Scientist: How does a small protein grip a surface where greasy side chains lie among charged ones and exposed strand backbone?

Colleague: It has to cover the hydrocarbon while giving the polar groups partners to replace the water they lose. That is the problem posed by RatA, the ribosome-associated toxin of the RatAB module from Gammaproteobacteria. All structures and binding effects here are computed, not measured.

Scientist: The target sequence is: MNILKRSALVPYTSRQMFELVNGIEDYPRFLPWCHSSKIISRTEEEVVAELEINWKGIHKSFTTRNRLYPYERMTIELINGPLKHMEGIWQFQPLDTHACKVLLDLEFEFAGGFIDRLFQPVFQHIANTLVDAFCKRATELYGHE

Our 63-residue minibinder starts as: SPPLLPDGSGRNLALIAKYRQELLDGSALTWQGPLDGPDVMTPEEYRRQVEEDLRFLDRIEAN

This is the structural model for those sequences.
């Protein structure tokens, strides 16, 4: 079982950051590892999406179910993909009326075998850079000040 | 719902104080993950991030 915990402080509201992370349709525009995204279904409480990863010669698809709790958190559950297990939670904790702390907690397990060892460093790169990628995108969309 | 903080202000003083203490005592989780490859922070990058976060918190508390 692998655990990732990442956080950042941003001068943007919890709503801004929640909406950015929930904008899965835009992921290919700013995540270099994301070749495409497809919304399978979307309600006010849930998003099911498929992400196609293309990075360092690895081409894999993930299907996730995210449960939405605007604008404080969302959960992530792997429905289908090249992992034995993945669950996660994004949290957006207001620090003041214009700033928040963004947290990502992921719990995951690789399926094992030789093929999964080739995939492991790609997935670790994606997971380790995800929060920073969203913070950078937030600056592009919302700016400072 | 509108952000009402526990002390009735627009600031989360408890979270700010907690995170400041974590930054000062070296237990901050500004980045934590599987240690593999080029995405792991160097000690200097980590220290710089801690100082940036402390300045960020100082700015919030000054307002």
């Amino acid at each position: 079982m692998n655990i990732l915990k990442r956080s950042a402080l941003v001068p943007y509201t919890s709503r801004q950051m929640f909406e950015l992370v929930n904008g899965i349709e835009d992921y290919p525009r700013f995540l270099p590892w994301c070749h495409s995204s497809k919304i399978i279904s979307r309600t006010e409480e849930e998003v099911v999406a498929e992400l196609e990863i293309n990075w360092k010669g690895i081409h894999k698809s993930f299907t996730t179910r995210n449960r939405l709790y605007p604008y404080e958190r969302m959960t992530i559950e792997l429905i289908n993909g090249p992992l034995k297990h993945m669950e996660g939670i994004w949290q957006f904790q207001p620090l003041d009326t214009h700033a928040c702390k963004v947290l990502l907690d992921l719990e995951f397990e690789f399926a094992g075998g030789f093929i999964d060892r080739l995939f492991q460093p790609v997935f670790q790169h994606i997971a380790n850079t995800l929060v920073d990628a969203f913070c950078k995108r937030a600056t592009e969309l919302y700016g400072h000040e | 719902s509108p952000p009402l903080l526990p002390d009735g202000s627009g600031r989360n003083l408890a979270l700010i104080a907690k995170y400041r203490q974590e930054l000062l005592d070296g237990s901050a989780l500004t980045w934590q993950g599987p240690l593999d490859g080029p995405d792991v922070m160097t000690p200097e990058e980590y220290r710089r991030q801690v100082e940036e976060d402390l300045r960020f918190l100082d700015r919030i508390e000054a307002n």

What does the binder edit Y19->T do?

Colleague: Y19, in the first helix, rests against target K101. Predicted affinity rises sharply, and this mutant becomes the parent sequence. Threonine hydrogen-bonds to that lysine and also touches target L9, so its short side chain probably places a hydroxyl better than tyrosine can.

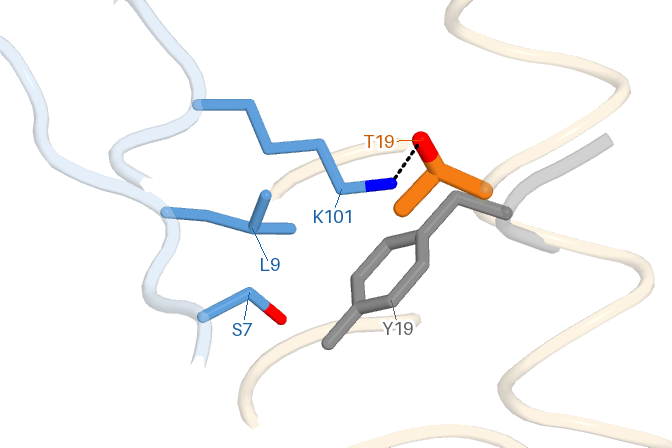
Y19->T beside target S7, L9 and K101, with the old side chain gray, the new one orange and target residues blue. Throughout, dashed lines are the polar contacts of just the one model drawn; a bond that most other predictions lack is treated as absent in the text.

Scientist: What about L15->A, L29->R, F56->L and L57->E together?

Colleague: L15 touches target Q93 and L95, while L29 grazes target R6 and S7. In the second helix, F56 covers target L9, V10, P11 and A99, and L57 meets target L9 and L95. The mutant ranks far worse, with no reliable placement on RatA. Lost hydrophobic cover is a plausible cause, though no single edit can be blamed.

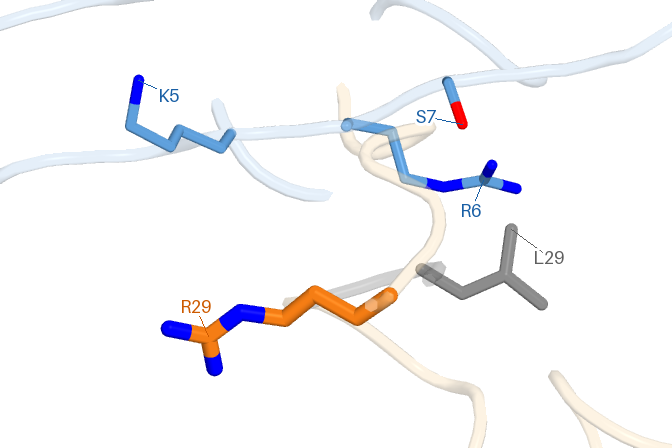
L29->R near target K5, R6 and S7, with the mutant overlaid on the parent's pose.

Scientist: And Q32->H?

Colleague: Q32, in the long loop, lies against target I3 and shares a backbone hydrogen bond with it. Predicted affinity is essentially unchanged, so the parent sequence stays. Histidine finds no lasting partner, suggesting that this link is dispensable.

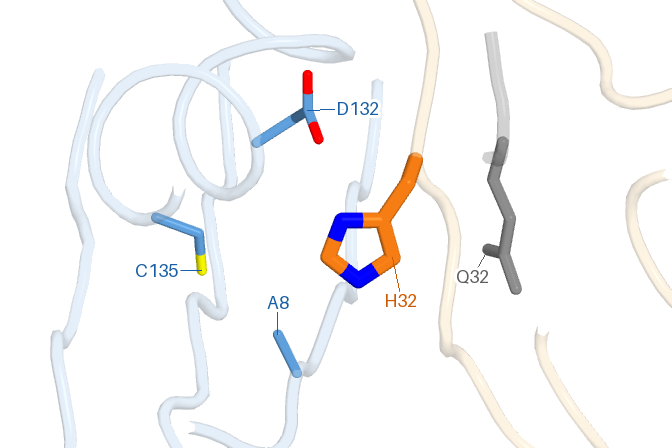
Q32->H with target A8, D132 and C135, the parent overlaid on the new pose.

Scientist: How does E22->Y fare?

Colleague: E22, in the first helix, forms a salt bridge with target K101. The edit is computed to be strongly unfavorable. Tyrosine only brushes the lysine, and its neutral ring presumably cannot replace the attraction between opposite charges.

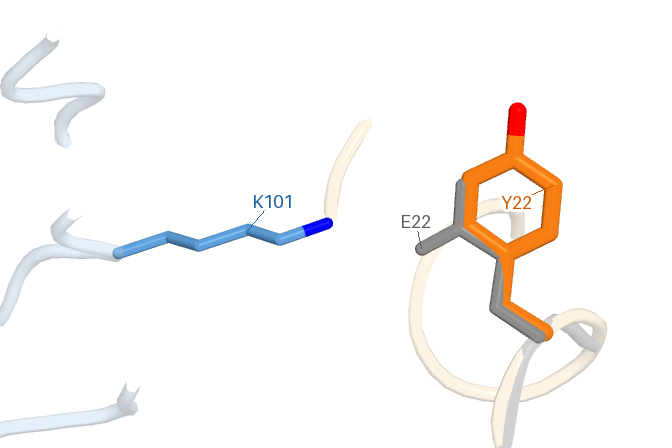
E22->Y beside target K101.

Scientist: What happens with N12->Y?

Colleague: Loop residue N12 touches target L95, and their backbones hydrogen-bond. The mutant ranks about level and is not kept. Tyrosine loses that bond but spreads over target P94, L95 and D96, perhaps an even trade.

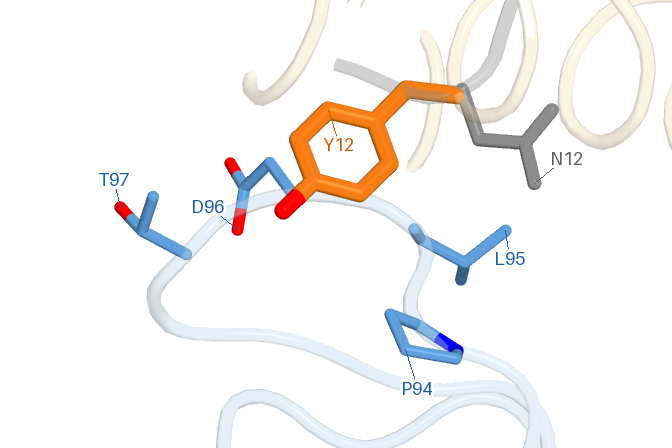
N12->Y beside target P94, L95, D96 and T97.

Scientist: Suppose we combine P34->I, M41->I, D53->V and F56->I.

Colleague: In the loop, P34 meets target N2 and M41 skims target R6. D53 joins F56 against target L9. The predicted loss is large. The binder shifts, I34 grazes target D132, and I41 has no stable contact. V53 still reaches target L9, but I56 retains only target P11, and binder D39 lets go of target H125. Losing the broad aromatic ring may contribute.

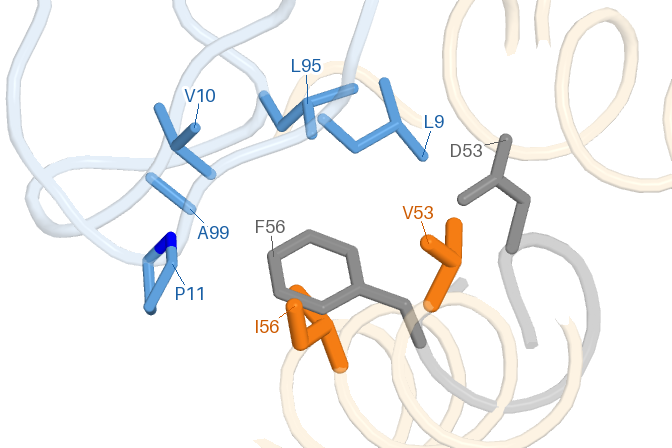
F56->I and D53->V near target L9, V10, P11 and A99.

Scientist: What about W31->V?

Colleague: This loop tryptophan contacts target L4, F108 and N128. Predicted affinity hardly moves, and the parent sequence stands. Valine merely brushes target R6, so the big ring apparently contributes less than its contacts suggest.

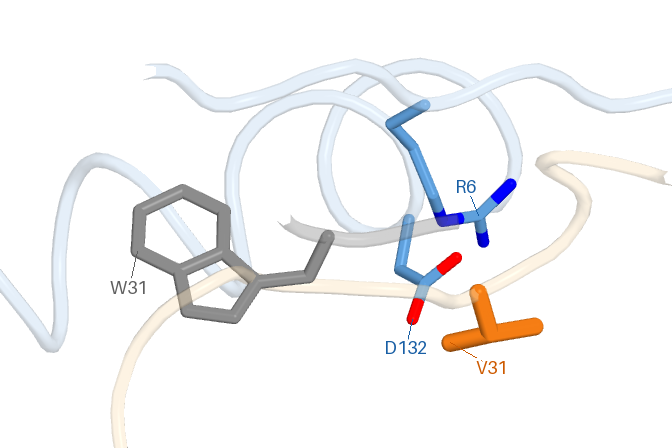
W31->V with target R6 and D132, the parent overlaid on the new pose.

Scientist: And G10->Q, T19->K, Q32->I and D39->E?

Colleague: G10 lightly touches target D96 and T97, while T19 and Q32 bond to target K101 and I3, respectively. Loop residue D39 hydrogen-bonds to target H125 and sits against N128 and T129 in the same target helix. The set is expected to hurt badly, and no dependable complex emerges. K19 could repel target K101, but its effect is not isolated.

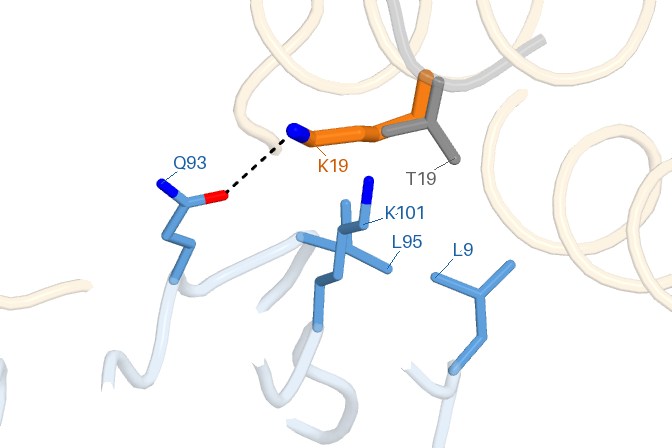
T19->K near target L9, Q93, L95 and K101.

Scientist: How about I16->Y, E22->D, Q32->D and D39->A?

Colleague: I16, in the first helix, just reaches target L95; the others hold target K101, I3 and H125, respectively. Predicted affinity falls steeply. Y16 settles against target L95 and D32 keeps the backbone bond, but D22 scarcely reaches the lysine and A39 loses contact. Giving up two polar anchors probably outweighs the added packing.

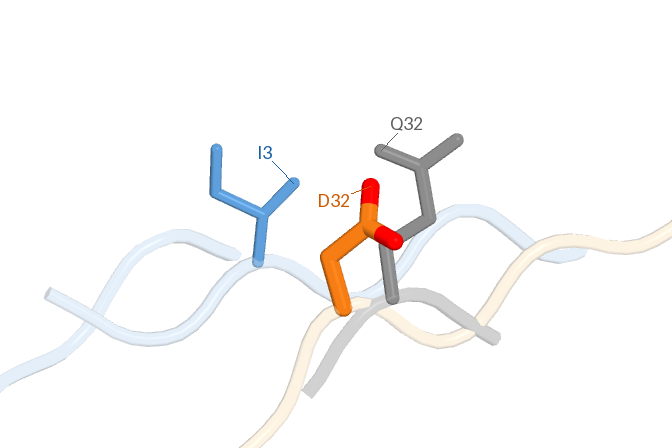
Q32->D beside target I3.

Scientist: What does P34->T do?

Colleague: The proline leans on target N2. The edit is computed to be roughly neutral and is left behind. Threonine hydrogen-bonds to target Q124 instead, possibly exchanging one modest contact for another.

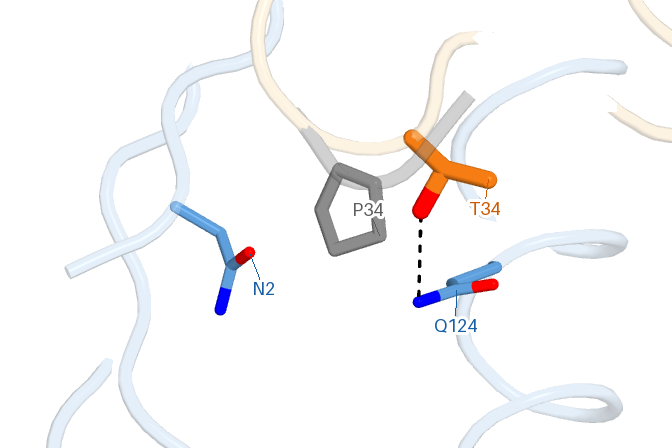
P34->T with target N2 and Q124.

Scientist: Consider R11->V, T19->S, F56->S and I60->V.

Colleague: Loop residue R11 rests on target D96, and I60, in the second helix, on target L95 and D96. T19 and F56 both help cover target L9. This mutant ranks much worse, and its position on RatA is uncertain. All four side chains shrink, which may leave too little surface buried.

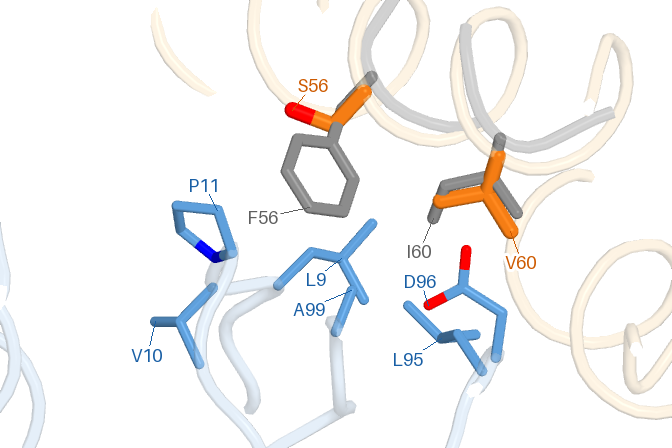
I60->V and F56->S near target L9, P11, L95 and D96.

Scientist: And R11->E, Q32->R, D39->V and F56->E?

Colleague: The original residues contact target D96, I3, H125 and the L9 patch, respectively. There is a heavy predicted loss. The binder moves, E11 disengages, and R32 bonds to the backbone of target L9. V39 touches target H125 and N128 without hydrogen bonding, while E56 only skims target P11 and A99. A charge facing that nonpolar patch is one likely cost among several.

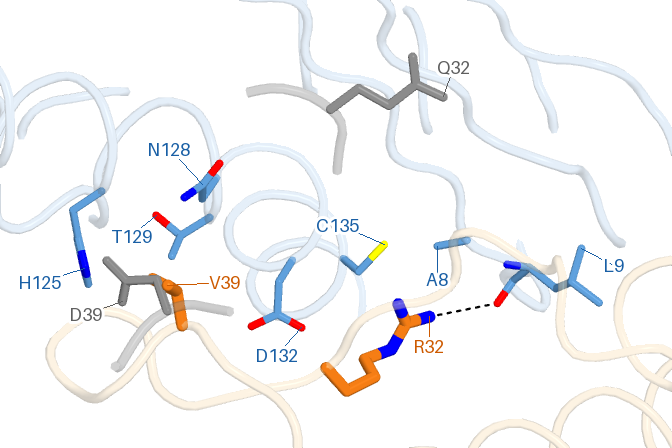
D39->V and Q32->R with target A8, L9, H125 and N128.

Scientist: What about L29->A, W31->A, V40->A and Q49->R?

Colleague: L29 grazes target R6 and S7, and W31 contacts target L4, F108 and N128. Neither V40 in the loop nor Q49 in the second helix has a regular target partner. The predicted gain is large, making this the parent sequence, with T19 retained.

A29 and A40 make no lasting contact, but the backbone of A31 hydrogen-bonds to target R6 and S7. R49 forms a salt bridge with target D132, despite lying near the positive target R6, and binder D39 adds a hydrogen bond to target N128. A slimmer loop may approach the strand more easily while arginine holds the helix, though the credit cannot be divided.

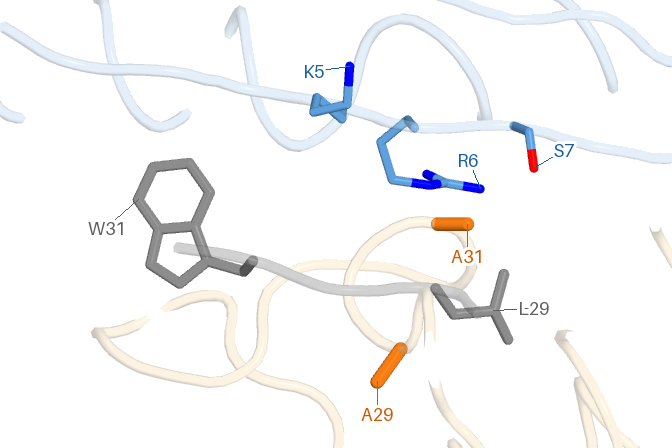
W31->A and L29->A near target K5, R6 and S7, the previous parent overlaid on the new pose.

Scientist: How do R11->K, D39->E, L57->I and I60->T compare?

Colleague: R11 touches target D96, D39 bonds to target H125 and N128, L57 meets target L9, and I60 covers target L95 and D96. Together the edits are computed to be very unfavorable. K11 makes only glancing contact, E39 keeps just target H125, I57 switches to target L95, and T60 leaves that leucine. Binder A31 also loses its bond to target S7. Small mismatches in shape may be adding up.

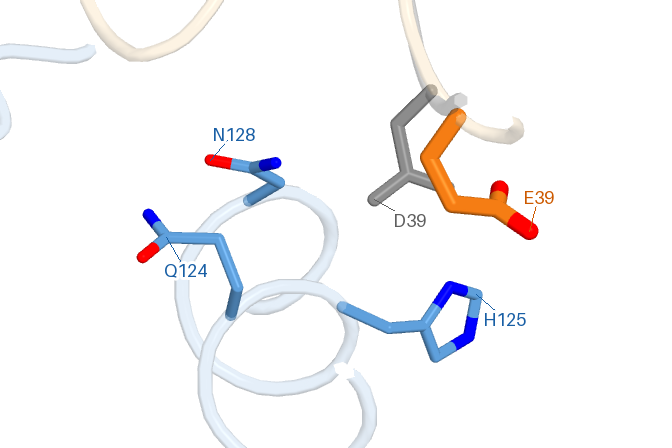
D39->E beside target Q124, H125 and N128.

Scientist: And L5->K?

Colleague: L5, in the opening loop, faintly contacts target L95. The ranking is much the same, so the parent sequence remains. Lysine has no settled partner, consistent with a peripheral position.

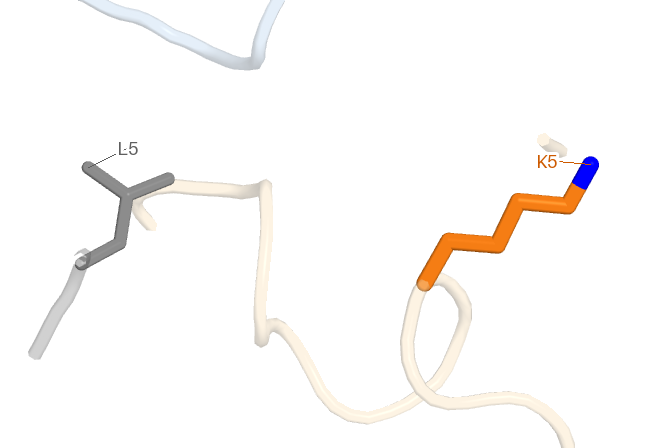
L5->K, with the parent overlaid on the new pose and no target residue close enough to draw.

Scientist: What happens with D39->Y?

Colleague: The aspartate hydrogen-bonds to target H125 and N128. This edit is expected to hurt greatly. Tyrosine lies against target P121 and H125 but makes neither bond, and binder A31 loses its bond to target R6. A short carboxylate seems to fit best, which agrees with the predicted losses in the combinations carrying alanine, valine or glutamate here.

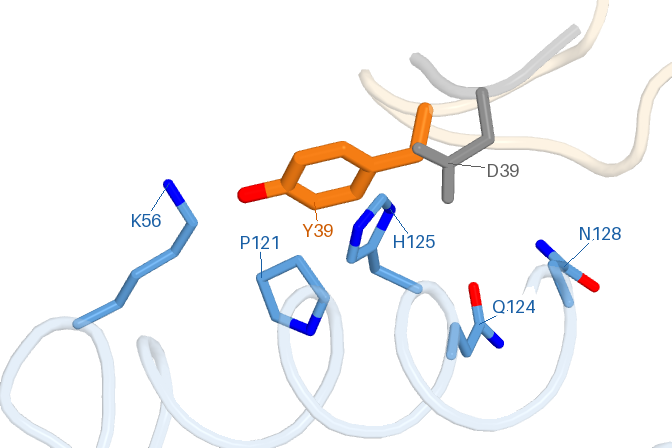
D39->Y near target P121, Q124, H125 and N128.

Scientist: Which design ranks best overall?

Colleague: The one carrying Y19->T, L29->A, W31->A, V40->A and Q49->R, with predicted affinity far above the start and a confidently modelled interface. Its sequence is: SPPLLPDGSGRNLALIAKTRQELLDGSAATAQGPLDGPDAMTPEEYRRRVEEDLRFLDRIEAN

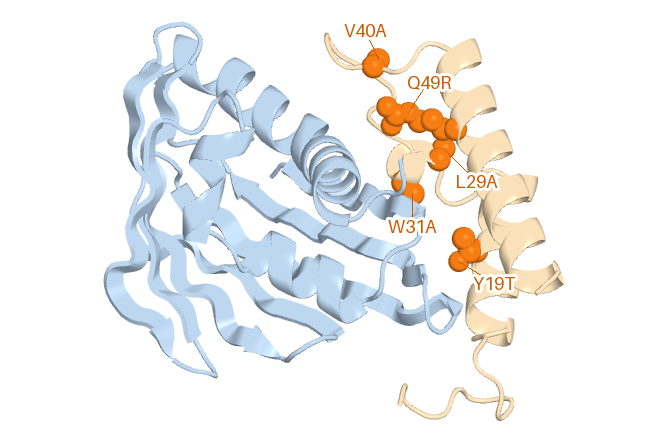
The final complex, with the target pale blue, the binder pale orange and side chains that differ from the start as orange spheres.

Scientist: So what does RatA want from a binder?

Colleague: The predictions most clearly favor well-placed polar groups: threonine at 19 and glutamate at 22 for target K101, and aspartate at 39 for target H125 and N128. On the evidence of combined edits, they also favor hydrophobic L15, F56, L57 and I60 over the target's L9 and L95 surface, a small residue at 31 whose backbone pairs with the strand, and arginine at 49 facing target D132. Binder positions 5, 12, 32 and 34 tolerate the single edits tried. The predictions argue against bulky tyrosine at the polar anchors, and against combinations that shrink the hydrophobic cover or put charge into it.